A two-helix minibinder on a bacterial DNA methyltransferase

The binder covers a largely nonpolar surface of methylated-DNA--[protein]-cysteine S-methyltransferase, a DNA repair enzyme from Gammaproteobacteria. Two target helices and neighboring proline-rich loops form the site, and the 63-residue binder lays two helices across it. All structures and binding outcomes here are computed predictions, with no experimental measurement behind them.

Target sequence: MSREVVRQLRAYFTDPQWQFSLPVTPQGTPFQQRVWQFMCSIPVGETRRYGDVAQALNSAPRAVGGACRHNPVPLVVPCHRIVAANGLGGFNGCRDGAELAFKQWLLKHERA

Starting binder sequence: SIAALAELADEVLGMMQADAGNGMSARMAARLRATILRTFIKTYRHVEKVLKKHKKHHHHHHQ

A model of the two together, with the target as the first chain:
Amino acid sequence: MSREVVRQLRAYFTDPQWQFSLPVTPQGTPFQQRVWQFMCSIPVGETRRYGDVAQALNSAPRAVGGACRHNPVPLVVPCHRIVAANGLGGFNGCRDGAELAFKQWLLKHERA
Amino acid sequence: SIAALAELADEVLGMMQADAGNGMSARMAARLRATILRTFIKTYRHVEKVLKKHKKHHHHHHQ
């Protein structure tokens, strides 16, 4: 199975339209699961804003951000597709330059 | 294995370095490699955990 995880990750970095078929069951509150399910509906190459997701789920942007930070399976559950109104926001619970550079690259990769 | 994930992280870093031309410092490259690998390990460990639950369910049923 470890070879399959590497194989599918490589497939995504070769072709961003790759559909992951890994056994994932992210554990969390019902709200967190609603946010993660919403993320999975965002098409490759598109983004949504934290406020828009919050509105769709009858919640607040900070709560959506919290669910994003708790995503246990980034890339497969595409939390990188949720961005702030005026920038990228965070990634992997961080707002440092390397984390944001990776997020920016992922979004560029998906638009290619 | 973790070694295979590290190899993939190096491949992805190479793609990002190519896009940056000469614009990525050695310090940023090192931090970015760690970021990429950390991201991959999260997914790998989650899948491993799910499969452990699956294997425990199936281990005593051997045909």
């Amino acid at each position: 199975m470890s070879r399959e995880v590497v194989r599918q990750l490589r497939a995504y970095f070769t072709d961003p339209q790759w559909q992951f078929s890994l056994p994932v069951t992210p554990q969390g509150t019902p709200f967190q699961q609603r946010v993660w399910q919403f993320m999975c509906s965002i098409p490759v190459g598109e983004t949504r804003r934290y406020g828009d997701v919050a509105q769709a789920l009858n919640s607040a942007p900070r709560a959506v951000g919290g669910a994003c930070r708790h995503n246990p399976v980034p890339l497969v559950v595409p939390c990188h597709r949720i961005v702030a109104a005026n920038g990228l926001g965070g990634f992997n619970g961080c707002r440092d330059g390397a984390e944001l550079a990776f997020k920016q690259w992922l979004l560029k990769h998906e638009r290619a | 294995s973790i070694a295979a994930l590290a190899e993939l992280a190096d491949e992805v870093l190479g793609m990002m370095q190519a896009d940056a031309g000469n614009g990525m410092s050695a310090r940023m490259a090192a931090r970015l490699r760690a970021t990429i690998l950390r991201t991959f390990i999260k997914t790998y460990r989650h899948v491993e955990k799910v499969l452990k639950k699956h294997k425990k369910h199936h281990h005593h049923h051997h045909q």

Each variant changes the binder and is compared with the baseline, the best design so far.

1. Glu7Lys, Met15Arg and His58Asp together are predicted to be affinity-neutral. Positions 7 and 58 have no steady target contact before or after. In the first helix, Arg15 packs on target Trp105 as methionine does, and adds a hydrogen bond to the backbone of target Phe13. Arginine's long aliphatic stem can plausibly stand in for methionine. The baseline stays.

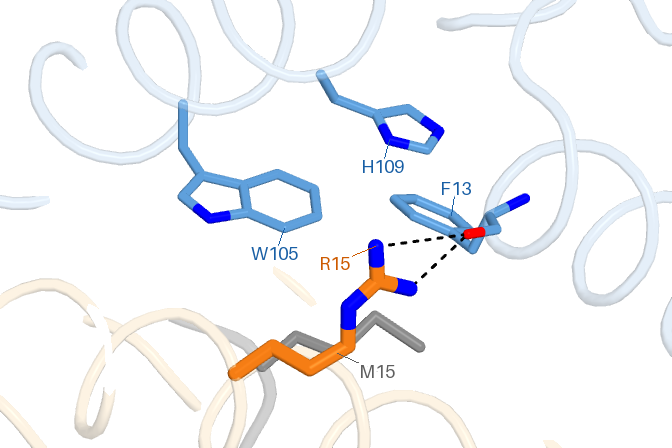
Met15Arg beside target Phe13, Trp105 and His109, with the old side chain gray, the new one orange and target residues blue, as in all close-ups. Dashes in these pictures mark polar contacts in a single prediction; a bond that most other predictions lack is treated as absent in the text.

2. With Leu8Ser, Met16Phe and Leu51Val, predicted binding decreases. Ser8 trades packing on target Leu9 and Arg10 for a hydrogen bond to Arg10. Phe16 keeps target Trp105 but exchanges Phe102 for Ala101, while Val51 keeps target Met1 and loses Pro23. Each change gives up a nonpolar contact, so none can be singled out. The variant is dropped.

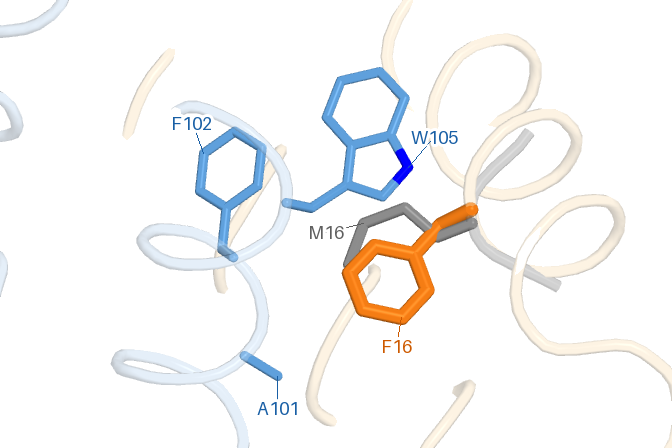
Met16Phe with target Ala101, Phe102 and Trp105.

3. In the Glu11Lys, Met28Thr and Leu32Val variant, the modelled interaction is preserved. Lys11 loses the salt bridge to target Arg10, Thr28 leaves target Gly97 and Ala98, and Val32 retains Ala98 but not Phe102. These contacts appear dispensable, although new packing of binder Val12 on target Trp105 and binder Met16 on target Ala101 may compensate. The baseline is unchanged.

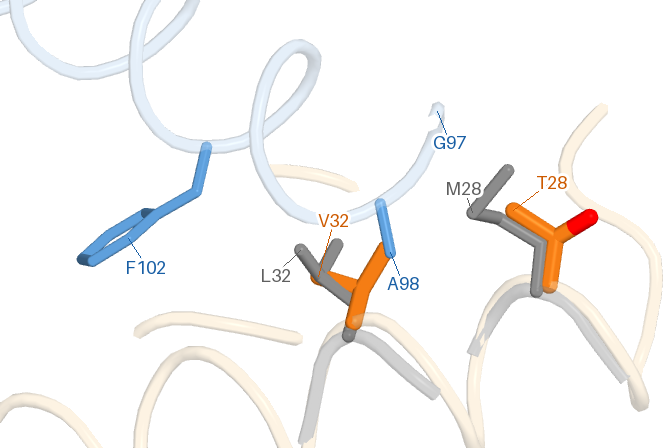
Leu32Val and Met28Thr with target Gly97, Ala98 and Phe102.

4. Met15Arg, Leu32Val and Thr43Gly make a computationally affinity-neutral combination. Arg15 and Val32 behave as before. In the second helix, Thr43 packs on target Val73 and hydrogen-bonds to the backbone of Pro74, whereas glycine only grazes Pro72 and Val73. Threonine's hydrogen bond therefore seems to contribute little. Nothing is carried forward.

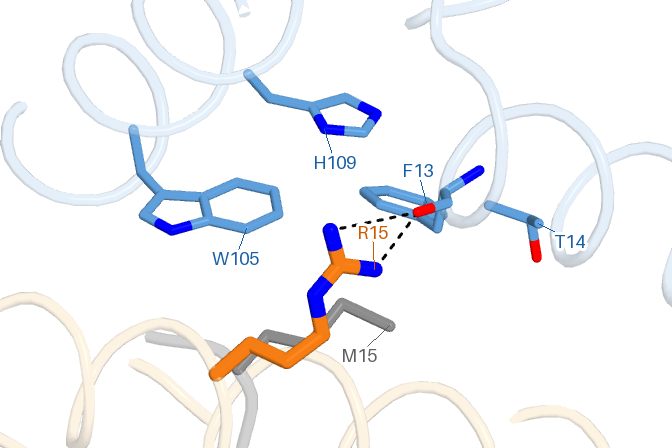
Met15Arg with target Phe13, Thr14, Trp105 and His109.

5. For Met15Arg alone, predicted binding is essentially unchanged. Arginine again keeps the packing on target Trp105 and bonds to the Phe13 backbone. The added bond brings no evident benefit, perhaps because it only replaces bonds to water. Met15 stays.

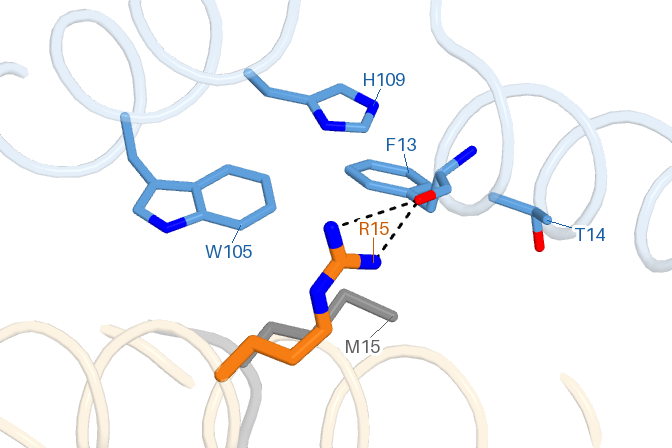
Met15Arg with target Phe13, Thr14, Trp105 and His109.

6. With Ser1Arg, Glu11Asn and Tyr44Thr, the modelled interaction weakens. Arg1 loses the backbone hydrogen bond to target Ser2, and Asn11 loses the salt bridge to target Arg10. Thr44 keeps target Val5 but, lacking tyrosine's broad ring, no longer covers Ser2. Since variant 3 tolerates losing the salt bridge, the other two changes are likelier causes. The baseline stands.

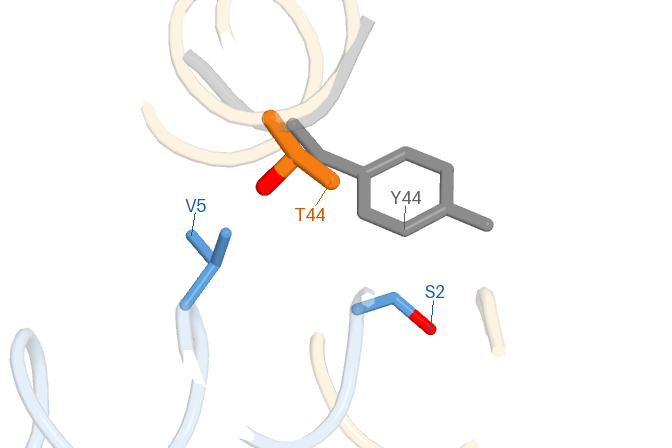
Tyr44Thr with target Ser2 and Val5.

7. Glu7Lys is predicted to be an affinity-neutral change. Neither side chain holds a steady target contact, which probably explains why reversing the charge matters so little. A salt bridge appears elsewhere, between binder Arg31 and target Asp96, without evident gain. Glu7 is retained.

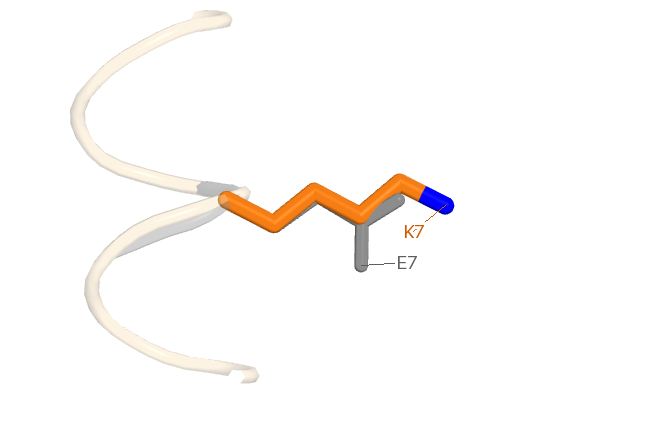
Glu7Lys, with no target residue near enough to draw.

8. For Thr35His, Ile36Met and Leu51Lys, predicted binding increases. His35 packs on target Glu99 and Phe102, and Met36 on Phe102, just as their predecessors do. Lys51 only brushes target Met1 and Pro23, on which leucine packs. Binder Val12 gains target Trp105, while binder Thr39 loses target Phe102 and a hydrogen bond to Asn92. A ring and a flexible thioether may fit better around Phe102, but the contacts do not clearly explain the gain. All three changes enter the baseline.

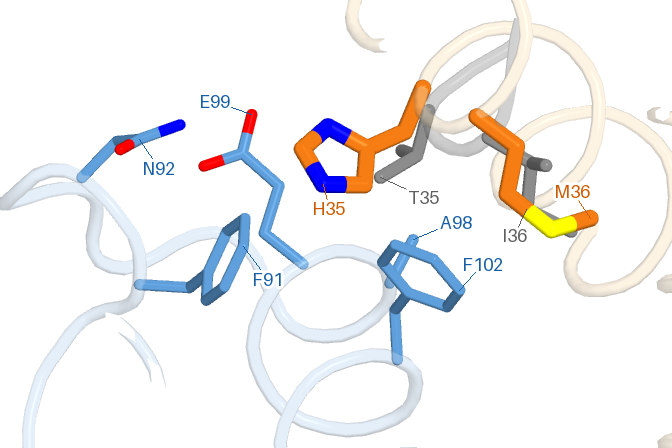
Thr35His and Ile36Met with target Phe91, Asn92, Ala98, Glu99 and Phe102.

9. In the Leu5Gln, Val12Phe and Tyr44Leu variant, the modelled interaction is greatly weakened. Polar Gln5 gives up leucine's packing on target Val6. Phe12 keeps target Phe13 but loses Trp105, while Leu44 retains tyrosine's partners, target Ser2 and Val5. Binder Ala4, Phe40 and Lys42 also lose contacts. Such scattered losses suggest a shifted binder, possibly because phenylalanine is too large for position 12, though no change is isolated. The variant is discarded.

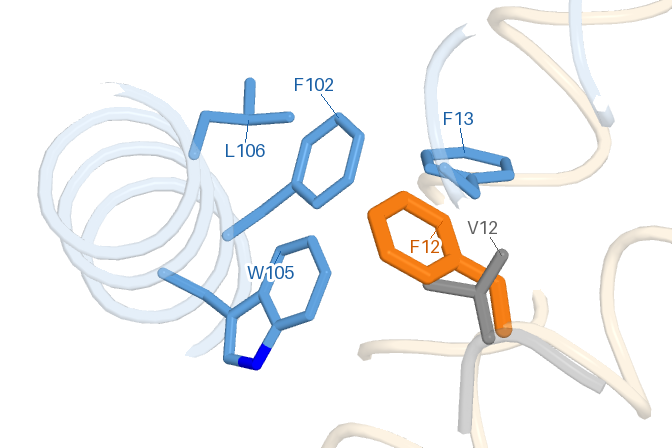
Val12Phe with target Phe13, Phe102, Trp105 and Leu106.

10. Leu8Phe, Leu32Tyr and Thr43His together are predicted to be strongly affinity-reducing. Phe8 adds target Val6 and Phe13 to leucine's contacts, and Tyr32 exchanges target Phe102 for Ala101. His43 leaves target Val73 and Pro74 for Val5, Gln8, Leu9, Phe20 and Val76, hydrogen-bonding to Gln8. Meanwhile binder Ala4 and Leu5 lose target Val6, and binder Val12 loses target Trp105. The three bulkier side chains may wedge the helices out of position. The baseline stays.

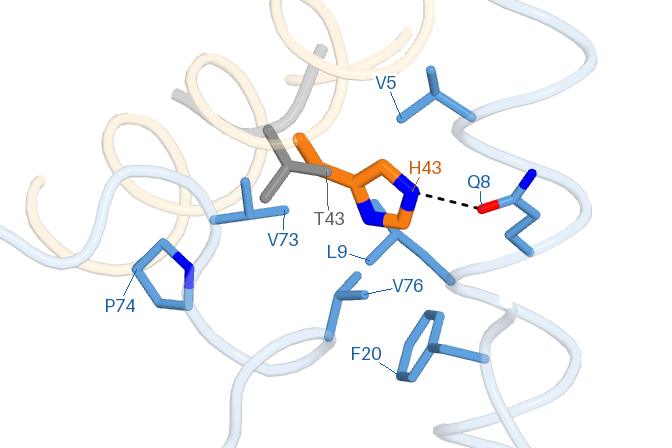
Thr43His with target Val5, Gln8, Leu9, Phe20, Val73, Pro74 and Val76.

11. With Ser1Val, Leu8Ala and Phe40Leu, computed binding decreases. Val1 packs on target Ser2 in place of the backbone hydrogen bond. Ala8 keeps target Arg10 but loses Leu9, and Leu40 keeps target Leu9 and Phe13 but loses Leu75. Binder Met16 also slips off target Phe102, and binder Asp19 trades its bond to target Trp105 for a salt bridge with Lys108. Shortening two neighbors of target Leu9 may leave that patch underfilled. These changes are not kept.

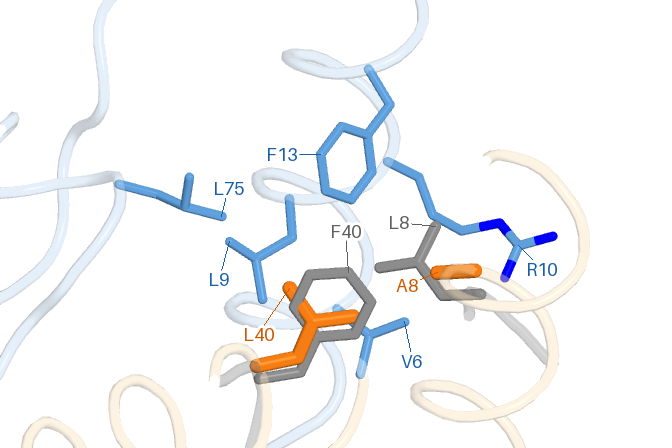
Phe40Leu and Leu8Ala with target Val6, Leu9, Arg10, Phe13 and Leu75.

12. In the Thr43Val variant, the predicted interaction is strengthened. Valine has nearly threonine's shape, with a methyl replacing the hydroxyl. It keeps target Val73 and packs on Pro74 instead of bonding to its backbone. This nonpolar site probably suits a methyl better than a hydroxyl that must shed water, consistent with glycine being tolerated in variant 4. Val43 joins the baseline.

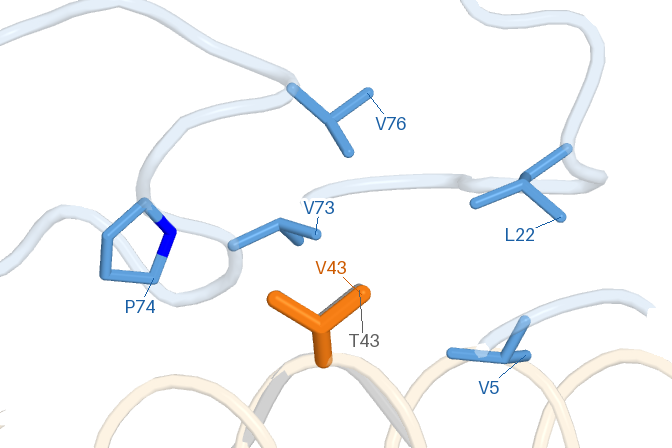
Thr43Val with target Val5, Leu22, Val73, Pro74 and Val76.

13. Arg31Trp is expected to be an affinity-neutral change. Both side chains make only glancing contact with target Ala98, so the large indole apparently finds little surface to cover. Binder His35 gains packing on that same alanine to no clear effect. Arg31 remains.

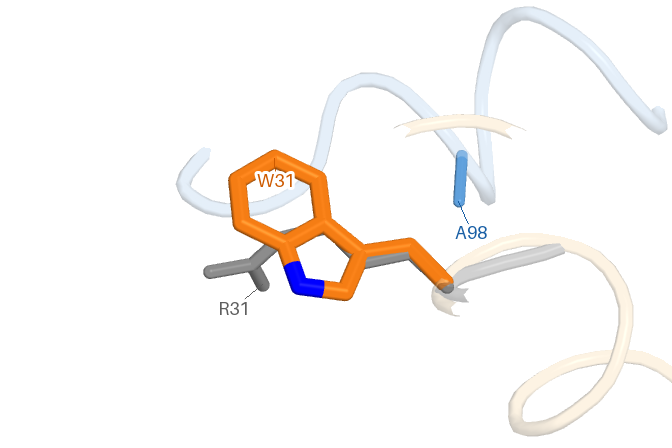
Arg31Trp with target Ala98.

14. For His46Phe, predicted binding falls sharply. Histidine packs on target Val24, Thr25 and Val73 and hydrogen-bonds to the Thr25 backbone. Phenylalanine keeps Val24 and Val73 and adds Pro26 and Pro72, but loses Thr25 and cannot form that bond. Binder Val50 also loses target Val24. The imidazole likely anchors this loop through a polar interaction that extra packing cannot replace. His46 is kept.

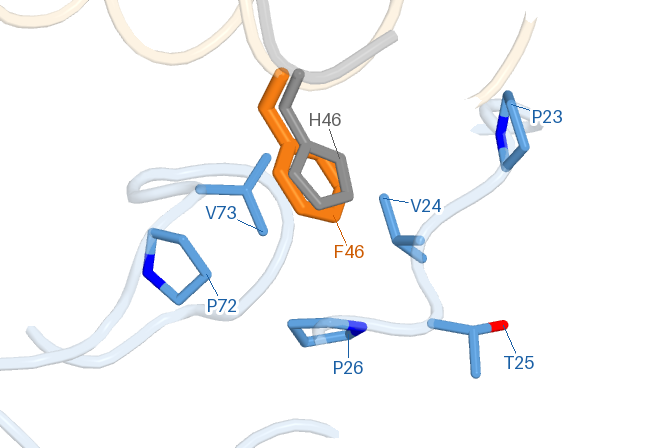
His46Phe with target Pro23, Val24, Thr25, Pro26, Pro72 and Val73.

15. With Ser1Gln, the modelled interaction is preserved. The backbone hydrogen bond to target Ser2 disappears, and glutamine merely skims target Arg3. The binder's terminus thus seems unimportant, which points toward Tyr44Thr in variant 6. The baseline keeps Ser1.

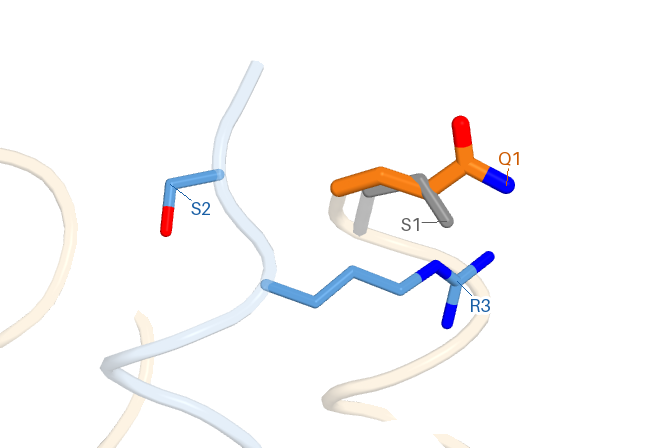
Ser1Gln with target Ser2 and Arg3.

16. Phe40Leu alone is predicted to be affinity-neutral. Leucine loses target Leu75 but still packs on Leu9 and Phe13, and binder Leu8 now reaches target Phe13 too. With position 1 also appearing tolerant, Leu8Ala becomes the main suspect in variant 11, although the baselines differ and the two shortenings may act together. Phe40 stays.

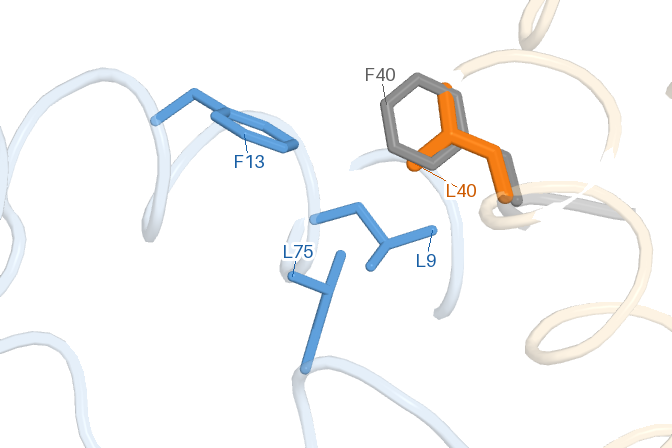
Phe40Leu with target Leu9, Phe13 and Leu75.

The best design is variant 12, carrying Thr35His, Ile36Met, Thr43Val and Leu51Lys. It is predicted to bind better than the starting design, and its interface is modelled with confidence.

Final binder sequence: SIAALAELADEVLGMMQADAGNGMSARMAARLRAHMLRTFIKVYRHVEKVKKKHKKHHHHHHQ

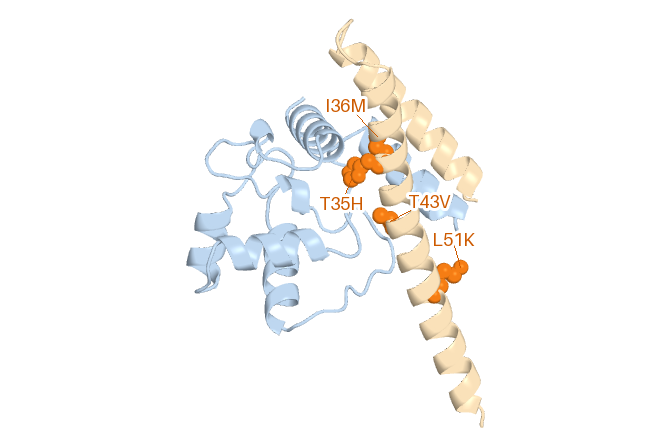
The whole final complex, with the target pale blue, the binder pale orange and side chains that differ from the start as orange spheres.

The predictions favor a closely fitted nonpolar face with one particular polar anchor. The clearest preferences lie in the binder's second helix: histidine at 46, bonded to the backbone of target Thr25, and small, nonpolar valine at 43, against target Val73 and Pro74. His35 and Met36 beside target Phe102 are favored as a set with Lys51, their individual shares unknown. Position 40 accepts phenylalanine or leucine over target Leu9 and Phe13.

Evidence from combined changes also favors keeping binder Leu5, Leu8, Val12 and Met16 along the nonpolar strip from target Val6 and Leu9 to Phe102 and Trp105, and binder Tyr44 over target Ser2 and Val5. Every variant altering Leu8 is predicted to bind worse, whether the replacement is smaller or larger. Binder positions 1, 7, 15 and 31 tolerate the single changes tried, without gain. The models argue against removing the hydrogen-bonding ring at 46 and, less directly, against crowding positions 8, 12 and 43 with larger rings or stripping nonpolar bulk from the first helix.